Q: The target is a bacterial histidine phosphatase family protein: MRLILLRHGETLWNAEKRLQGHDNSPLSPRGIEQARAIVPRLGALSPARVVTSDLGRVRQTAEIVGHADAPFDDRLREIDMGEWTGLRKDALIAEKAELYGAWRAGRYTPAGGETWDGFVSRITSALSDWLYAGQGDLLAIVHSGVVRAACFGFLGLKPAHLLPVTPGHLTILDFDDVRDAAPPRLEAYNLGEFGPDTDVAD

The starting design is an 83-residue minibinder: MKLVVIVKYKDGEVKAYETDDEEFDLEDFVNGKAKNVKLVEFPEEKKEIVEEYSKEIVSSQPDDLIGPHPYGNTIVLIFEKKD

The predicted pose of the binder on its target:
Amino acid sequence: MRLILLRHGETLWNAEKRLQGHDNSPLSPRGIEQARAIVPRLGALSPARVVTSDLGRVRQTAEIVGHADAPFDDRLREIDMGEWTGLRKDALIAEKAELYGAWRAGRYTPAGGETWDGFVSRITSALSDWLYAGQGDLLAIVHSGVVRAACFGFLGLKPAHLLPVTPGHLTILDFDDVRDAAPPRLEAYNLGEFGPDTDVAD
Amino acid sequence: MKLVVIVKYKDGEVKAYETDDEEFDLEDFVNGKAKNVKLVEFPEEKKEIVEEYSKEIVSSQPDDLIGPHPYGNTIVLIFEKKD
């Protein structure tokens, strides 16, 4: 059965390049467009079950994609960024580039934040519980860090070897119908209608 | 550990790079900031898997592939190179 991960649409803080974590901002006009654009692909996939993060940007995305009444689970929240919450990404990279790189790699935790290992554990536990509590494909509407944590925890894919998924895009993992009967597989990464924000340099 | 990074660009050009940098980061690489990466001859045995990963949904994972990564119309694949 498939686990289909949808990153919420772009938020105002994404557009301002501010780290969010557990703080919320509404979808930007582009974020609304991104959410609308993925609806045909979600229809074609036809997931039997839906769960969401409880954060407002995810609930807003869920409403736009036709799942306003989906259950939510606060274990699916983005990584808590502690003292880095609300900071501008570009300023943080300019002043603390090595710590930012270490945090992206799961080797550093900002004060008051979640460890990478703790985050991975809560995400994989929550997603596994939902996936095996029923039958059929599961859509989980979540955050960029949650997709990264799922790829690391279920597939062993290192954060440093992945790019952040685009807002409103899908990542698909295939699981055995019986818990732990076989390792899961990655079927699609960052699938959607928008280009990534970063070009590949020569 | 050595990595082989294969890029299929949107014009269809395919390039291969090698790195033994333990601090290799794919975002740094795509932004032109990875310093310990060298262009190498394309490994012909990877041709078929590069074509498979041009698809939106894939169904096979070779043992040495550690980063299937579509990236716009560019495809970036990361393989672990055996000694």

A: All structures and outcomes here are computed rather than measured, so any effect on binding is at best a plausible prediction.

Q: How does the first trial fare, with binder mutations F24->V and V30->M?

A: It scores far below the start, which remains the incumbent. Loop residue F24 only grazes target A160 and H161, while V30, in the first helix, rests against target L163. Methionine may be too long there, but the variant has no reliable pose to check.

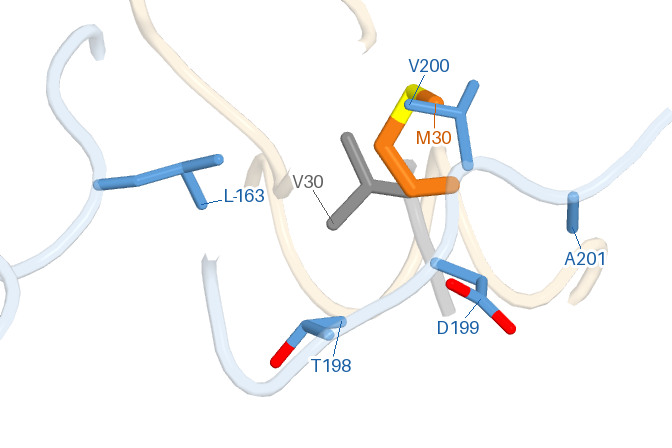
V30->M overlaid on the earlier pose near target L163 and V200, with the old side chain gray, the new one orange and target residues blue. In every panel, a dashed line is a polar contact in that particular model; some don't hold up in repeat predictions, and the text doesn't count them.

Q: What about L26->Y with Q61->M?

A: The pair is far inferior by the score, with no dependable placement. In the incumbent, helix residue L26 nestles against target H161, L162 and L163, and loop residue Q61 hydrogen-bonds to the backbone of target L186. Tyrosine may crowd the first site, and methionine's side chain cannot supply that bond.

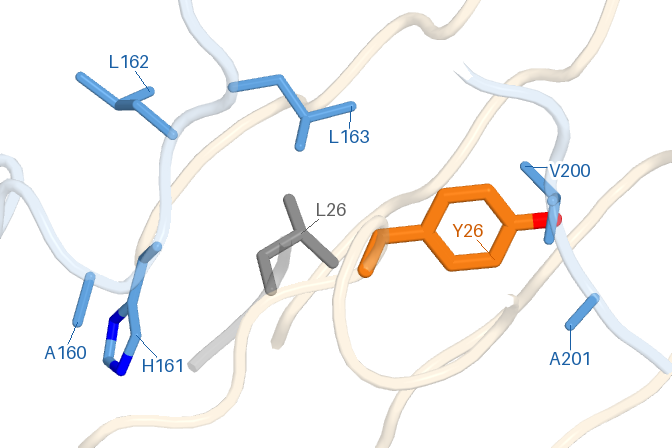
L26->Y overlaid on the earlier pose, beside target A160 through L163.

Q: And L26->F with Y71->S?

A: This underperforms in silico. F26 keeps the backbone hydrogen bond to target A160 and still meets L163, but loses the packing against H161 and L162. In the third strand, serine gives up tyrosine's packing against target L163, P196 and T198. Either loss could matter.

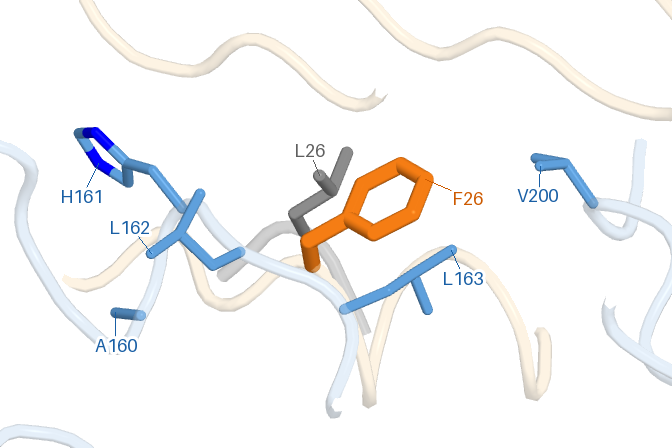
L26->F among target A160, H161, L162 and L163.

Q: What comes of D25->K and I66->L?

A: They score far below the incumbent, and the binder finds no convincing pose. Beforehand, loop residue D25 merely brushes target R104 and A160, and strand residue I66 brushes target L157 and H161. Lysine might be repelled by R104, but such light contacts explain little.

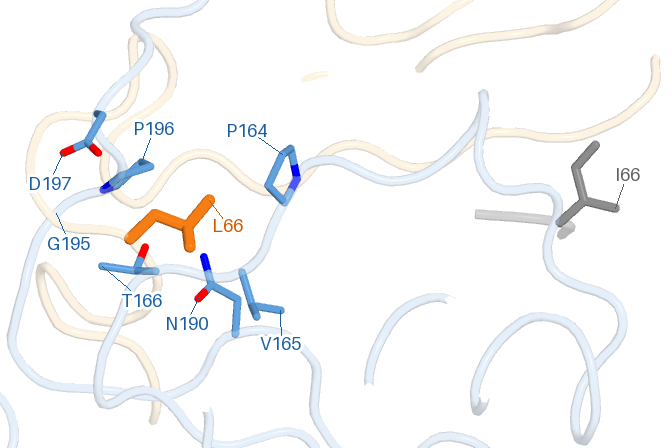
I66->L overlaid on the earlier pose, with target P164, N190 and P196.

Q: How about E27->K and F29->M, both in the first helix?

A: By the score, this trial is far inferior, and its pose is uncertain. Lysine cannot keep E27's salt bridge to target R104. F29 has no consistent target contact but might support the binder's own fold, so charge need not be the cause.

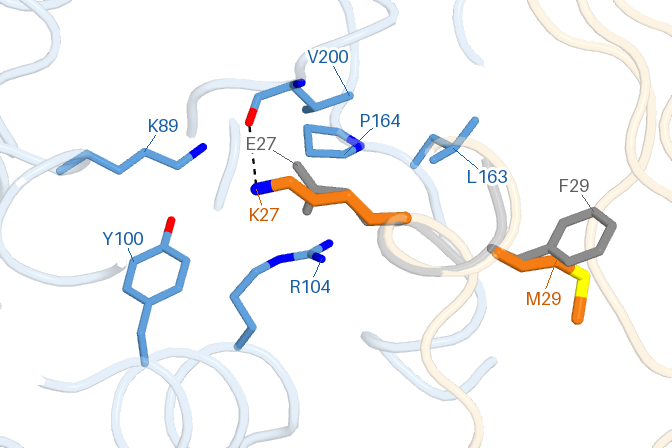
E27->K and F29->M with target K89, Y100, R104 and L163.

Q: What do F24->Y and H69->E do?

A: They underperform badly in silico, leaving the placement unresolved. F24 is peripheral, whereas H69, in the third strand, lies against target L162 and Y189. A carboxylate may be poorly suited to those largely nonpolar neighbours, though its effect is not isolated.

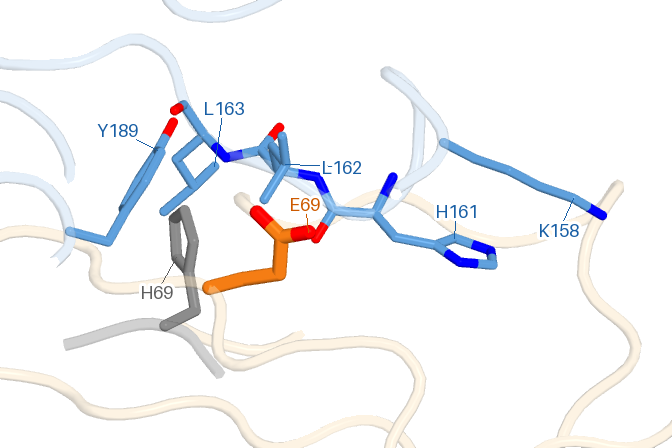
H69->E overlaid on the earlier pose, near target L162 and Y189.

Q: And the loop mutations E23->D and I57->K?

A: They score about level with the incumbent, which stays. D23 just reaches target R107, while K57 loosens isoleucine's packing against target E187. Hydrogen bonds from the backbones of binder V58 and S59 also disappear, so this loop seems to tolerate some rearrangement.

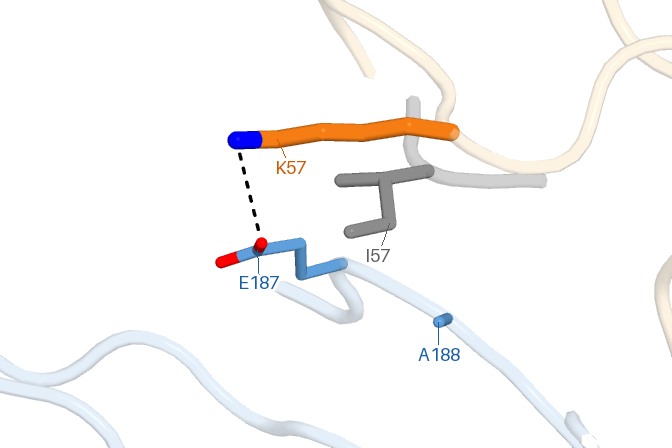
I57->K beside target E187 and A188.

Q: What if L26->Y comes with V58->R?

A: That scores far below the incumbent, without a trustworthy pose. Loop residue V58 normally bonds backbone to backbone with target E187, which arginine could in principle also do. Both trials containing Y26 fall steeply, suggesting that a large, polar-tipped ring fits poorly beside target L162 and L163.

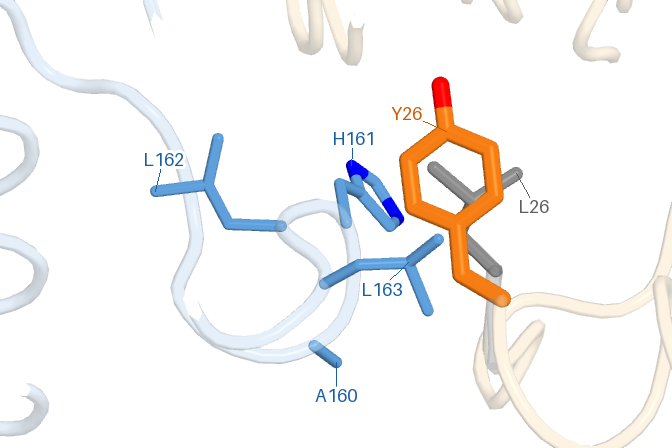
L26->Y with target A160, H161, L162 and L163.

Q: How do E27->D and Y71->T compare?

A: They are far inferior by the score, and no clear pose emerges. Aspartate keeps the charge but may fall short of target R104, while threonine cannot cover target L163, P196 and T198 as a ring does. Both small replacements for Y71 thus accompany a decline.

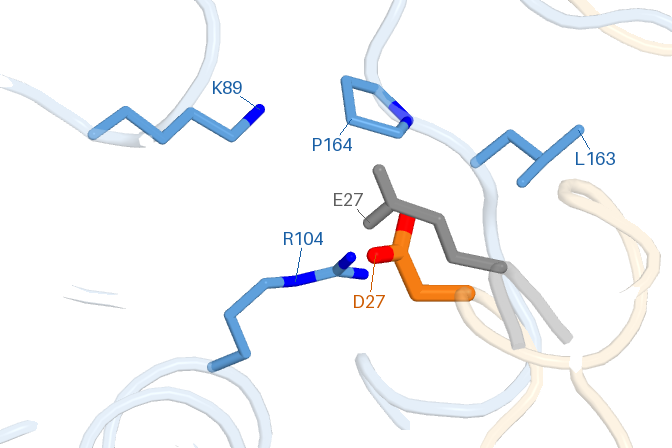
E27->D overlaid on the earlier pose, near target K89 and R104.

Q: What happens with L26->I and P70->R?

A: This variant outperforms in silico and becomes the incumbent, carrying both mutations forward. I26 preserves leucine's backbone bond to target A160 and its packing against H161 through L163. In the third strand, R70 trades proline's contact with target Y189 for a backbone hydrogen bond to N190, perhaps because removing proline frees a backbone NH. Binder Y9 and E27 also gain hydrogen bonds to target D202 and Y100, respectively, although binder S59 loses its bond to target R185. Neither mutation can take sole credit.

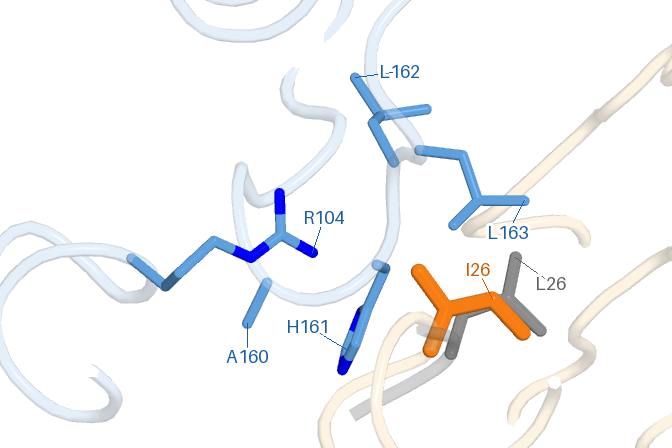
L26->I with target R104 and A160 through L163.

Q: From there, what about Y53->R and I66->F?

A: The result scores far below the incumbent and cannot be placed reliably. Y53, in the second helix, only skims target L186, while I66 now sits against target H161. Phenylalanine might overfill that spot, or arginine might disturb the binder's own packing.

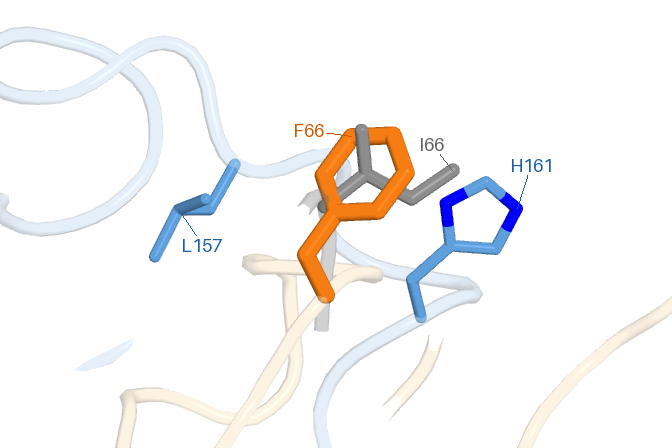
I66->F overlaid on the earlier pose, beside target L157 and H161.

Q: And Y9->A with G32->I?

A: It underperforms by a wide margin in silico, with no settled pose. Alanine removes the first-strand side chain that leans on target V200 and hydrogen-bonds to D202. G32 hardly meets target A201, but its loop may need glycine's conformational freedom.

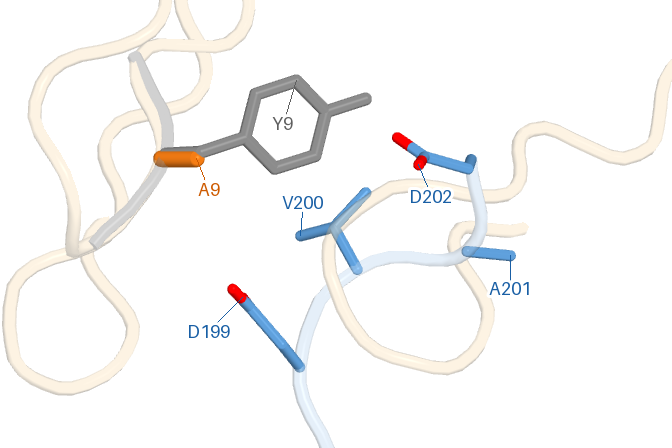
Y9->A overlaid on the earlier pose, near target D199 through D202.

Q: What is the outcome of Q61->Y and H69->N?

A: The pair is superior by the score, and both enter the incumbent. Y61 packs against target L186 instead of bonding to its backbone. N69 keeps the hydrogen bonds that histidine by now makes to the backbone of target H161 and L163, along with the packing against L162 and L163. The compact amide may fit more comfortably, but with hydrogen bonds lost elsewhere, the contacts do not clearly explain the gain.

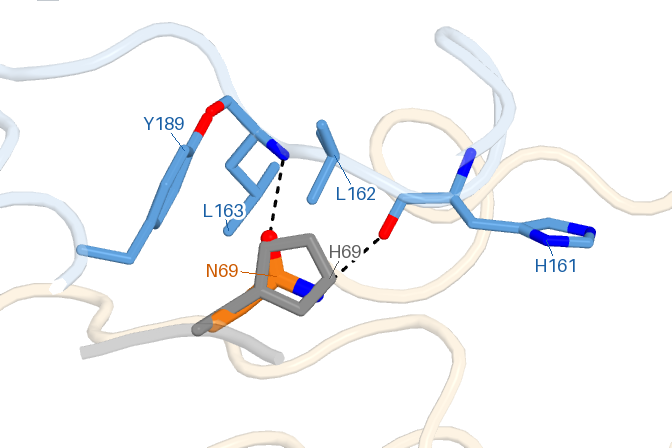
H69->N among target H161, L162, L163 and Y189.

Q: How does S60->Y with N69->H fare?

A: It scores far below the incumbent. Loop position 60 makes no lasting target contact either way. H69 keeps the bonds to the target backbone and adds packing against target Y189, while binder I66 loses contact with target H161. Since earlier incumbents accommodate histidine, Y60 may contribute, but the size of the drop is unexplained.

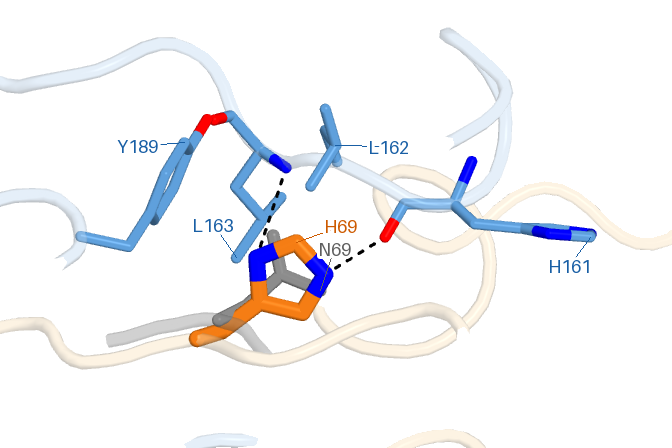
N69->H beside target H161, L162, L163 and Y189.

Q: What about E27->R with I57->K?

A: By the score they roughly tie with the incumbent, and neither is kept. R27 loses glutamate's salt bridge to target K89 and hydrogen bond to Y100, and lies against target P164 and R104 despite the latter's like charge. K57 gains a salt bridge to target E187, though it also nears target R2. That bridge may offset the losses, or the acid at 27 may be dispensable.

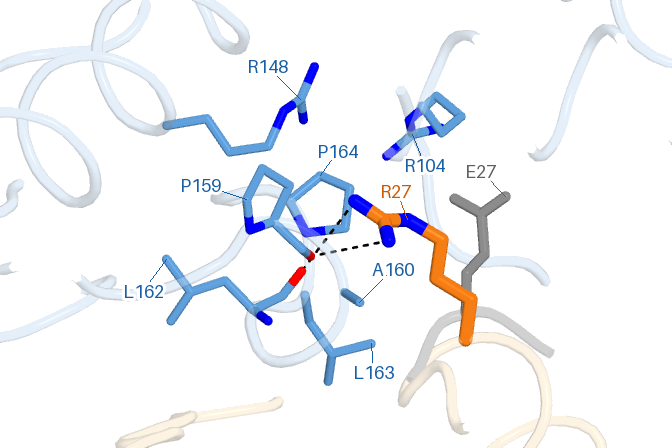
E27->R near target R104, L163 and P164.

Q: And E23->F with Y61->Q?

A: This outperforms the incumbent in silico and replaces it. Where E23 only grazes target R107, F23 packs against it, plausibly because aromatic rings pair well with arginine. Q61 regains its hydrogen bond to the backbone of target L186, and binder Y71 adds packing against target D199 and V200. The two mutations' shares cannot be separated.

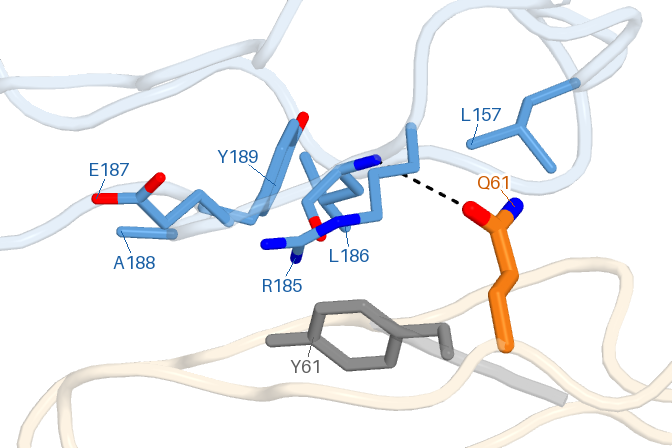
Y61->Q with target L157 and R185 through Y189.

Q: Which design is best overall?

A: That incumbent, which scores far above the start and has a confidently predicted interface. It carries E23->F, L26->I, H69->N and P70->R: MKLVVIVKYKDGEVKAYETDDEFFDIEDFVNGKAKNVKLVEFPEEKKEIVEEYSKEIVSSQPDDLIGPNRYGNTIVLIFEKKD

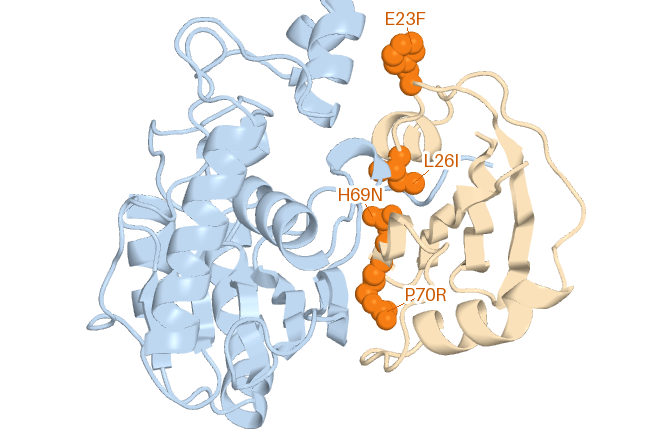
The final complex, with the target pale blue, the binder pale orange and side chains that differ from the start as orange spheres.

Q: So what does this target want from a binder?

A: The predictions favor nonpolar packing and hydrogen bonds to the backbone around target A160 through L163. On the binder, that means leucine or isoleucine at 26, valine at 30, isoleucine at 66, a neutral hydrogen-bonding residue such as asparagine at 69, and tyrosine at 71.

Along the target strand from R185 to N190, they favor glutamine at binder position 61 and backbone bonds from 58 and 70, with arginine replacing proline at the latter. Around the edges, binder Y9 and F23 offer rings to target V200 and R107. Binder D25, E27 and E56 pair with target R104, K89 and R41, respectively, though arginine at 27 is tolerated in one pairing.

They disfavor aromatics at 26, small residues at 71 and, more tentatively, an acid at 69, extra bulk at 30 or 66, or loss of the ring at 9. Because every trial pairs two mutations, each of these preferences remains an inference.